User: The target is a response regulator from Alphaproteobacteria, with this sequence: MTGPLFQKHILTVEDEPLVAMLLEDMLEQEGAIVVGPSMRLDQAMELAQTRKIDAAILDVNLGGQNSFALAELLKERGVPHLFVTGYGESVRSEAQTDAPILAKPFRVTEVRDVLVRLLSETAGR

The starting binder is a nanobody (VHH): QVQLQESGGGLVQAGGSLRLSCAVSGITSSTRIDYWYRQAPGKQRELVAIILSSGSIFYADSAKGRFTISRDNTKNTVYLQMDNLKPEDTAVYYCNAFVERRNYWGQGTQVTVSS

Structure prediction before any mutation:
Amino acid sequence: MTGPLFQKHILTVEDEPLVAMLLEDMLEQEGAIVVGPSMRLDQAMELAQTRKIDAAILDVNLGGQNSFALAELLKERGVPHLFVTGYGESVRSEAQTDAPILAKPFRVTEVRDVLVRLLSETAGR
Amino acid sequence: QVQLQESGGGLVQAGGSLRLSCAVSGITSSTRIDYWYRQAPGKQRELVAIILSSGSIFYADSAKGRFTISRDNTKNTVYLQMDNLKPEDTAVYYCNAFVERRNYWGQGTQVTVSS
Repeated sequence: MTGPLFQKHILTVEDEPLVAMLLEDMLEQEGAIVVGPSMRLDQAMELAQTRKIDAAILDVNLGGQNSFALAELLKERGVPHLFVTGYGESVRSEAQTDAPILAKPFRVTEVRDVLVRLLSETAGR
Repeated sequence: QVQLQESGGGLVQAGGSLRLSCAVSGITSSTRIDYWYRQAPGKQRELVAIILSSGSIFYADSAKGRFTISRDNTKNTVYLQMDNLKPEDTAVYYCNAFVERRNYWGQGTQVTVSS
């Protein structure tokens, strides 16, 4: 029996290599197809436009830039997403999003569970 | 059918300016995302700028501070104002629109910046 992420295309945008590796490993174990991982906002914007993406995991900070423009692009393309934040960071209301937020340190199973919920909610739309 | 037509390319000396236009026809949707890309000889196509249906704008690092994307919804036309042009801006420039869950591309317009 295949899980809910099987063959889902998941964009991962994360500039910390160890975190990106952990997320990629979890997604591959779930049978998902990893798009990226991308460490740069402009690369992530191109992937969001050109590739099939079912959901996305977005680090709030990408080398001194926030990922809110990417989140808005994904929203306009109908792609659900979640944010991950660094230690002590918070996502302010200026992001103007209902997207889930997970603070580091997180467990990869928390990310998996949020992705499953997002995909369930988008399928009902 | 949605169609895109670029214009405004040409030859310009370094330090000069050009304004590219992308006329978009065949649209009946209320939402779209517009993009400018460029491709220099021997290089991969790269993103230059995006304008979202909301009006939010993103620029690639190579374009920040020198290029301005805008859209005139009454004319269904997207613009790229390019100032302080440099020889490395030489490329074919393409517009792209995401409309009704599909991407549409223009044919491209050549921009050549001489030193």

Which part of the target are we looking at?

Advisor: A mostly helical patch, formed by target residues between Leu41 and Thr50 and between Gln65 and Arg77. The starting nanobody has no reliable placement there or elsewhere. All structures and binding effects here are computed, and none is measured. Numbering runs sequentially along each chain, without an antibody scheme.

User: What does the binder mutation Ser54Arg, in CDR2, do?

Advisor: It weakens the modelled interaction. A small hydroxyl side chain becomes long and positively charged, but neither version docks convincingly, so contacts cannot explain the loss. The starting design remains the running best.

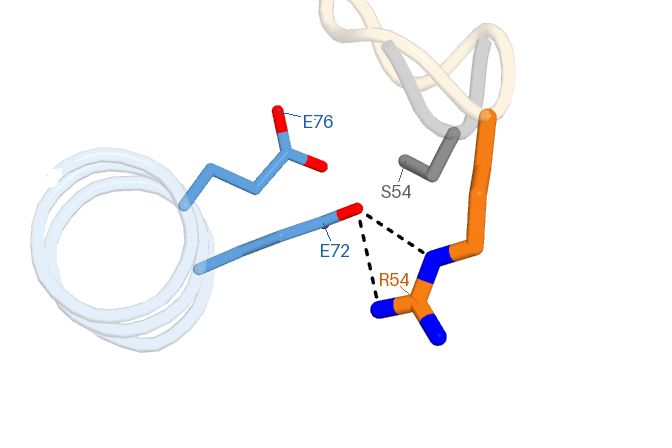
Ser54Arg with target Glu72 and Glu76, showing the old side chain in gray, the new one in orange and target residues in blue. The close-ups each come from a single predicted structure, whose polar contacts are dashed; the discussion ignores those that don't recur across predictions.

User: What about Phe58Leu, also in CDR2?

Advisor: The modelled interaction gets weaker. Leucine keeps the position hydrophobic while giving up the aromatic ring, though without a dependable pose no particular contact can be blamed.

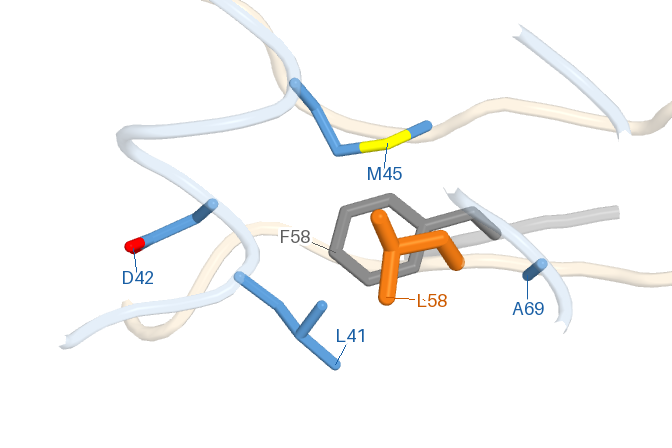
Phe58Leu with target Leu41, Asp42, Met45 and Ala69.

User: And Phe58Ser/Phe98Leu?

Advisor: This mutant is also predicted to interact more weakly than the start. It removes one aromatic ring from CDR2 and another from CDR3. Placement stays uncertain, and the two effects cannot be separated.

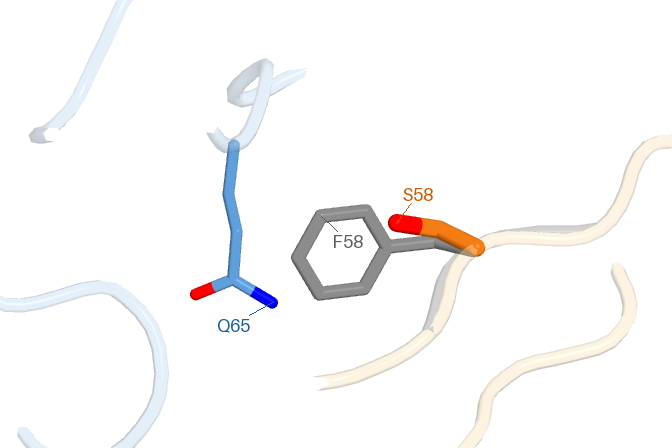
Phe58Ser with target Gln65, the old binder laid onto the new pose.

User: How does Tyr35Glu in CDR1 fare?

Advisor: A weaker modelled interaction results. A broad aromatic side chain gives way to a carboxylate, which is generally costly to bury, but there is no trustworthy pose to check that against.

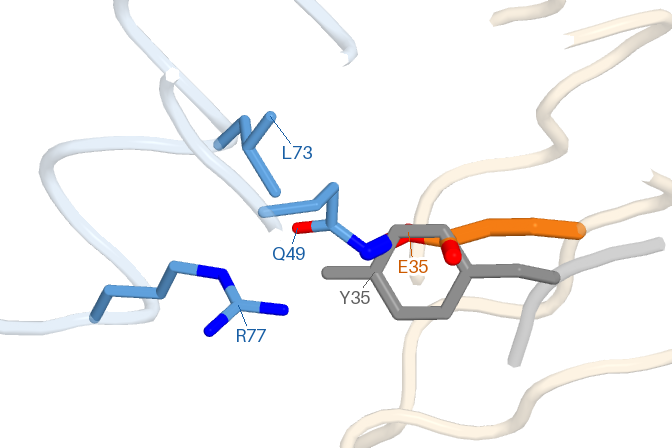
Tyr35Glu with target Gln49, Leu73 and Arg77.

User: What happens with Ser53His/Ser54Tyr?

Advisor: The pair weakens the predicted interaction. Two adjacent CDR2 serines become bulky rings, and the nanobody still finds no definite position, leaving the cause unclear.

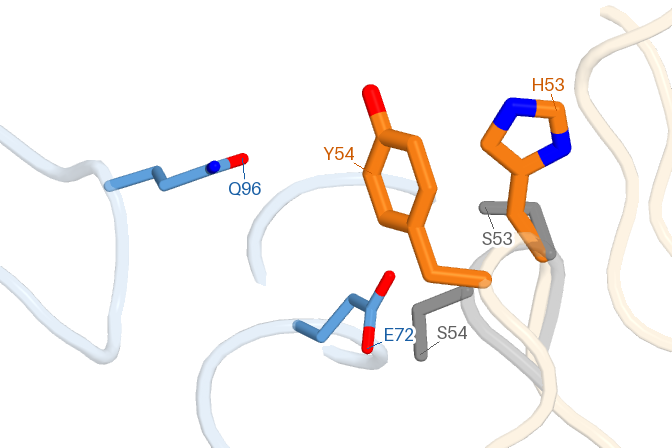
Ser53His/Ser54Tyr with target Glu72 and Gln96, the old binder laid onto the new pose.

User: And Asn103Thr, in CDR3?

Advisor: Here too the modelled interaction is weaker. Threonine is still polar, but it branches near the backbone and lacks the amide. Neither version offers reliable contacts to compare.

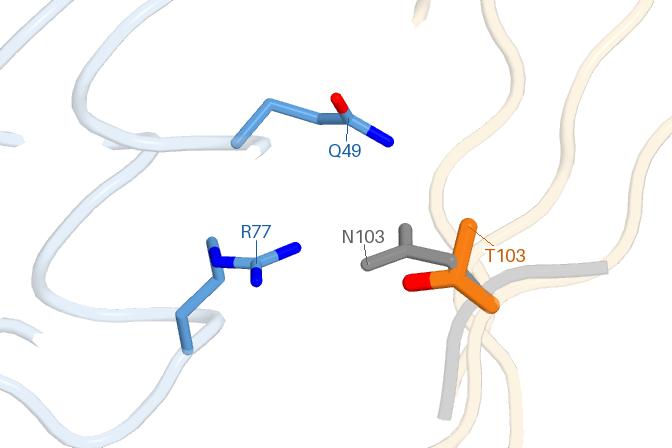
Asn103Thr with target Gln49 and Arg77.

User: What does Leu52Tyr/Ser56Asn give?

Advisor: It gives a weaker computed interaction, so the start is still the running best. Both CDR2 side chains grow and can form hydrogen bonds, yet the docking remains too uncertain to supply a reason.

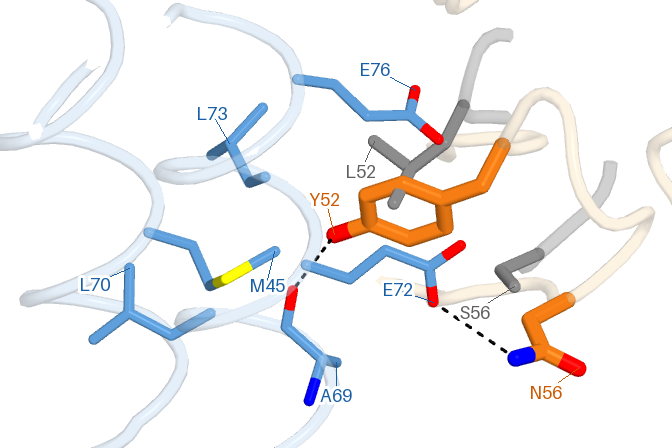
Leu52Tyr/Ser56Asn with target residues including Ala69, Glu72, Leu73 and Glu76.

User: What about Ile33Gln, in CDR1?

Advisor: The modelled interaction gets far stronger, and this mutant becomes the running best. With isoleucine there is no settled pose, whereas binder Gln33 hydrogen-bonds to target Glu76, Arg77 and the backbone of Leu73. An amide can both donate and accept hydrogen bonds, which isoleucine's side chain cannot, and that probably lets it anchor the nanobody beside two opposite charges.

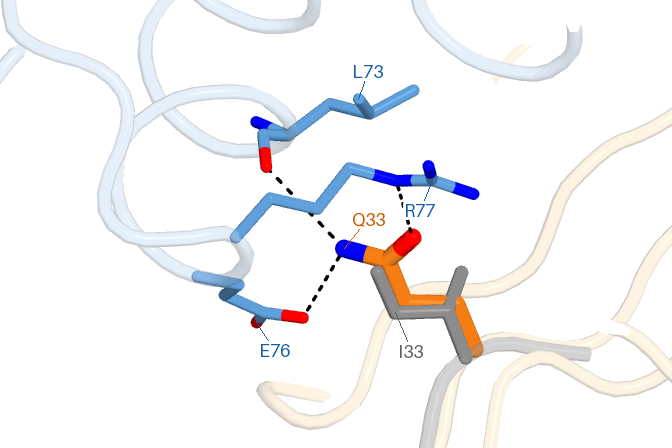
Ile33Gln with target Leu73, Glu76 and Arg77.

User: With Gln33 carried forward, what does Phe98Gln do?

Advisor: It makes the modelled interaction much weaker. Binder Phe98 rests against target Arg77, while Gln98 touches target Phe68 in a different pose. An aromatic face suits arginine's long chain and flat charged end, so the ring probably helps hold the earlier orientation.

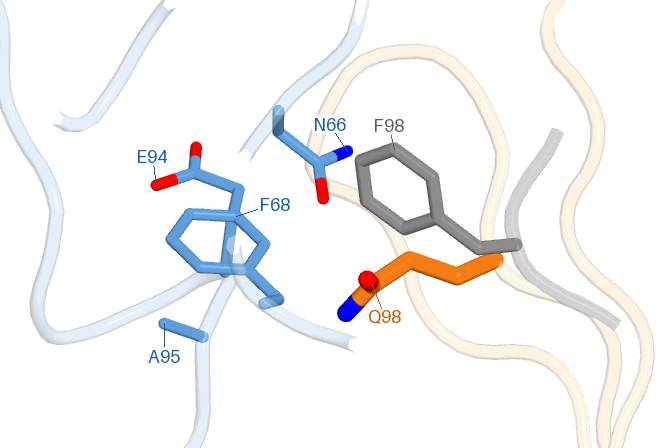
Phe98Gln with target Asn66, Phe68, Glu94 and Ala95, the old binder laid onto the new pose.

User: How about Tyr35Glu/Ser54Phe?

Advisor: The predicted interaction is far weaker, and the defined pose is lost. In the running best, Tyr35 lies against target Gln49 and hydrogen-bonds to target Arg77. Binder Ser54 hydrogen-bonds to target Glu72 and, through its own backbone, to target Glu76. Losing the tyrosine ring or crowding the serine's polar surroundings could each be responsible.

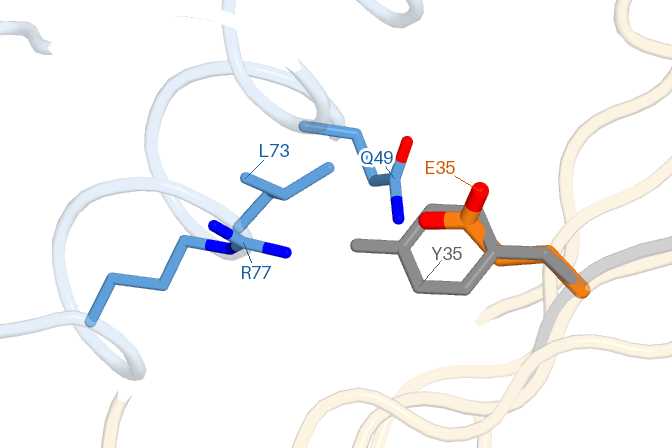
Tyr35Glu with target Gln49, Leu73 and Arg77, the mutant laid onto the earlier design's pose.

User: And Tyr35Asn/Ser56Asn?

Advisor: This pair greatly weakens the modelled interaction. Binder Asn35 hydrogen-bonds to target Gln49 but lacks tyrosine's packing and its bond to target Arg77. Binder Asn56 keeps serine's hydrogen bond to target Glu72 and adds packing there. Elsewhere, binder Leu52 gains contact with target Glu76, while binder Tyr37, Asn96 and Asn103 lose contacts with target Gln49. Disruption around that glutamine is a plausible cause, though neither mutation is isolated.

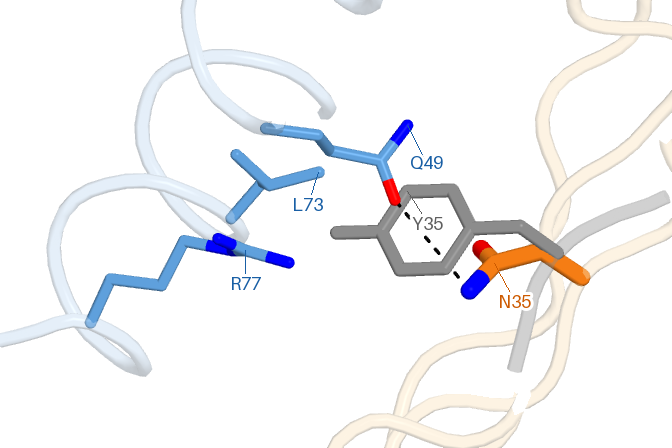
Tyr35Asn with target Gln49, Leu73 and Arg77.

User: What comes of Ser54Asp/Ser56Ala?

Advisor: A much weaker modelled interaction, with no reliable docking. Both binder serines hydrogen-bond to target Glu72 in the running best. Aspartate brings negative charge toward target Glu72 and Glu76, and alanine removes a hydroxyl, so repulsion and lost bonding may both contribute.

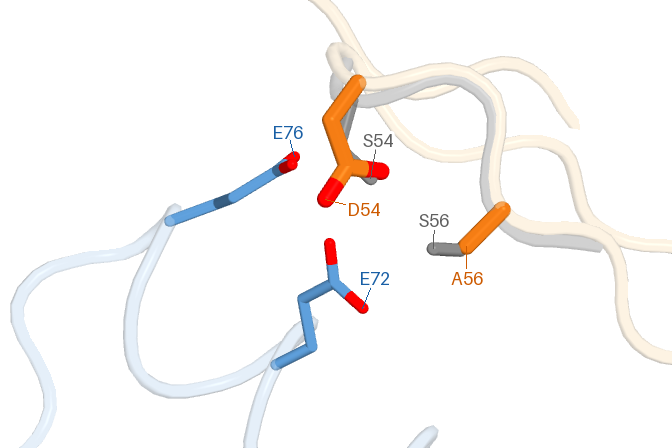
Ser54Asp/Ser56Ala with target Glu72 and Glu76, the mutant laid onto the earlier design's pose.

User: What about Tyr35Arg on its own?

Advisor: The computed interaction weakens sharply, and placement becomes uncertain. Arginine would put a positive charge near target Arg77, the tyrosine's hydrogen-bond partner. Since mutants with glutamate or asparagine here also lose ground, the broader inference is that this spot prefers a neutral ring bearing a hydroxyl.

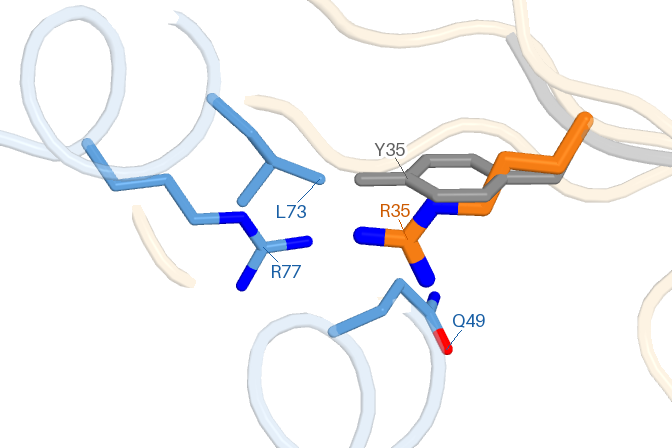
Tyr35Arg with target Gln49, Leu73 and Arg77, the mutant laid onto the earlier design's pose.

User: And Ser56Thr?

Advisor: The modelled interaction gets stronger, so Thr56 joins Gln33 in the running best. Threonine retains serine's hydrogen bond to target Glu72 and also nestles against that residue. Its extra methyl probably adds contact without sacrificing the hydroxyl. Asparagine makes similar contacts here, but any benefit may be hidden by the accompanying Tyr35Asn.

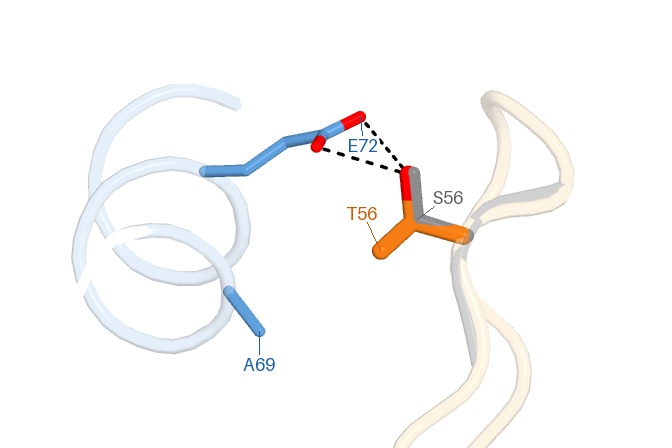
Ser56Thr with target Ala69 and Glu72.

User: What does Arg102Glu do in CDR3?

Advisor: It leaves the modelled interaction essentially unchanged, and the running best keeps Arg102. Neither side chain makes a lasting contact with the target, which likely explains why even a charge reversal matters so little.

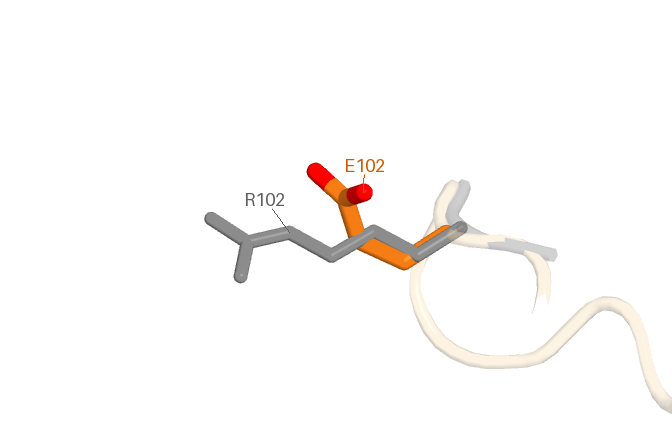
Arg102Glu, with no target residue close enough to be drawn.

User: How does Phe58Trp/Phe98Trp fare?

Advisor: Together they strengthen the modelled interaction, and both enter the running best. Binder Trp58 keeps phenylalanine's contacts with target Leu41, Asp42 and Met45 and also reaches target Ala69. Binder Trp98 leans on target Arg77, just as phenylalanine does. The larger rings plausibly cover more surface, but although the new contact is at position 58, neither mutation can take the credit alone.

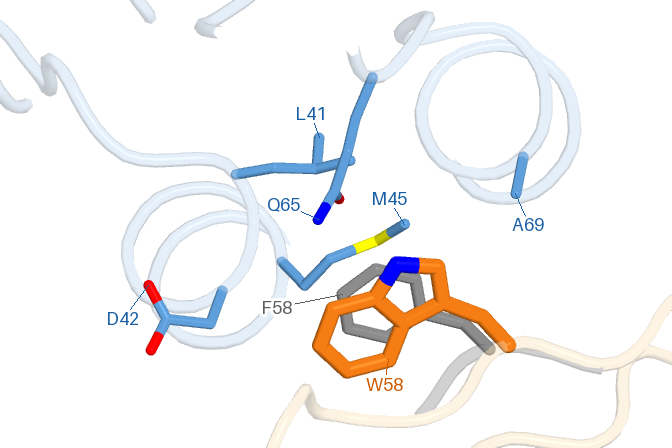
Phe58Trp with target Leu41, Asp42, Met45, Gln65 and Ala69.

User: What about Gln33Phe?

Advisor: The predicted interaction becomes far weaker, and the nanobody no longer settles into a clear pose. Phenylalanine cannot reproduce glutamine's hydrogen bonds to target Glu76, Arg77 and the Leu73 backbone. Taken with the original isoleucine, this suggests that hydrophobic bulk is a poor substitute for polar bonding here.

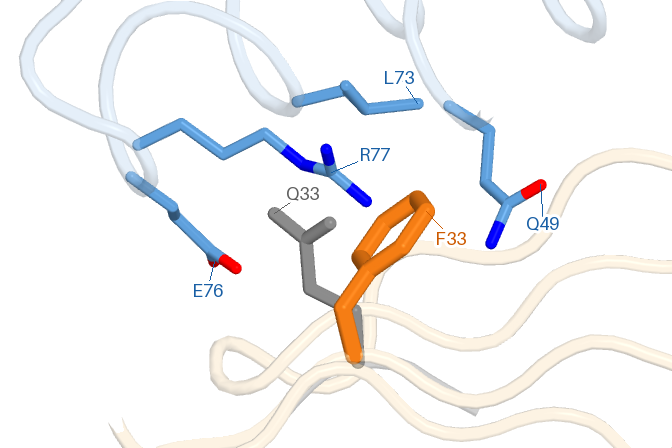
Gln33Phe with target Gln49, Leu73, Glu76 and Arg77, the mutant laid onto the earlier design's pose.

User: And Ile50Tyr, in CDR2?

Advisor: It weakens the modelled interaction by a large margin. Binder Ile50 sits against target Met45, whereas the tyrosine mutant has no dependable placement. A compact hydrophobic side chain suits methionine, and the longer, polar-tipped ring may not fit the space.

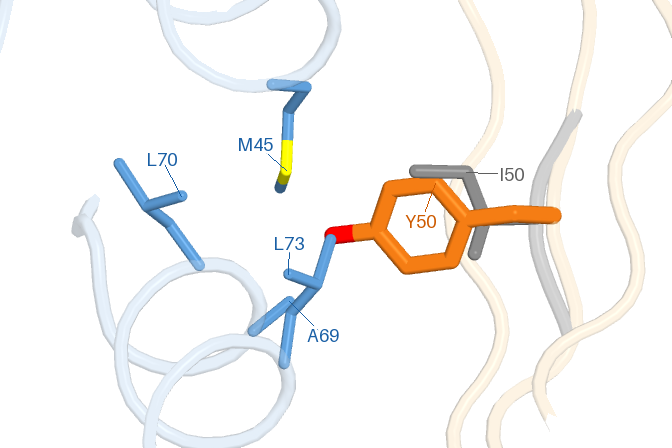
Ile50Tyr with target Met45, Ala69, Leu70 and Leu73, the mutant laid onto the earlier design's pose.

User: Which design is best overall?

Advisor: The one carrying Ile33Gln/Ser56Thr/Phe58Trp/Phe98Trp. Its modelled interaction is far stronger than the starting design's, and its interface is predicted with confidence.

Its sequence is: QVQLQESGGGLVQAGGSLRLSCAVSGITSSTRQDYWYRQAPGKQRELVAIILSSGTIWYADSAKGRFTISRDNTKNTVYLQMDNLKPEDTAVYYCNAWVERRNYWGQGTQVTVSS

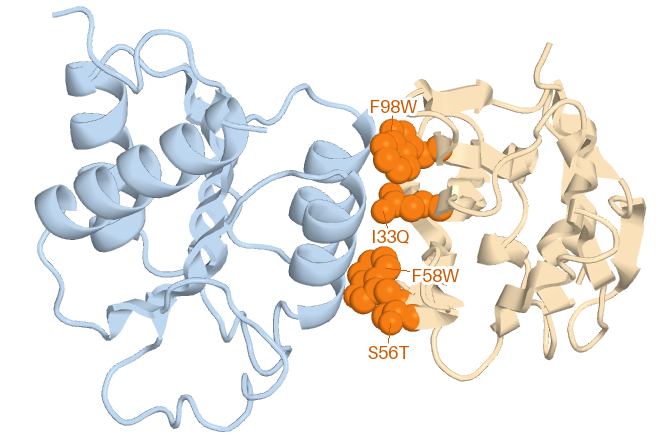
The whole final complex, with the target pale blue, the binder pale orange and side chains that differ from the start as orange spheres.

User: So what does this target want from a binder?

Advisor: The predictions favor neutral hydrogen-bonding groups facing the charged helix. Glutamine at binder position 33 is the clearest case, linking target Leu73, Glu76 and Arg77. Small hydroxyl side chains, serine at 54 and threonine at 56, suit target Glu72, while binder Ser54 and the backbone of Ser53 engage target Glu76.

They also favor aromatic and hydrophobic packing around those bonds. Binder Tyr35 spans target Gln49, Leu73 and Arg77. Large rings at 58 and 98, best as a tryptophan pair among those tried, cover the target's Met45 patch and Arg77 respectively. Binder Ile50 and framework Leu47 meet target Met45, and binder Leu52 lies against target Glu72 and Leu73. Binder Tyr37, Asn96 and Asn103 complete the interface with hydrogen bonds to target Gln49.

The predictions argue against a hydrophobic residue at binder position 33, a charge at 35, a bulky ring at 50, or giving up the aromatics at 58 and 98. Large or charged residues at 54 also look unfavorable, although most of that evidence comes from paired mutations.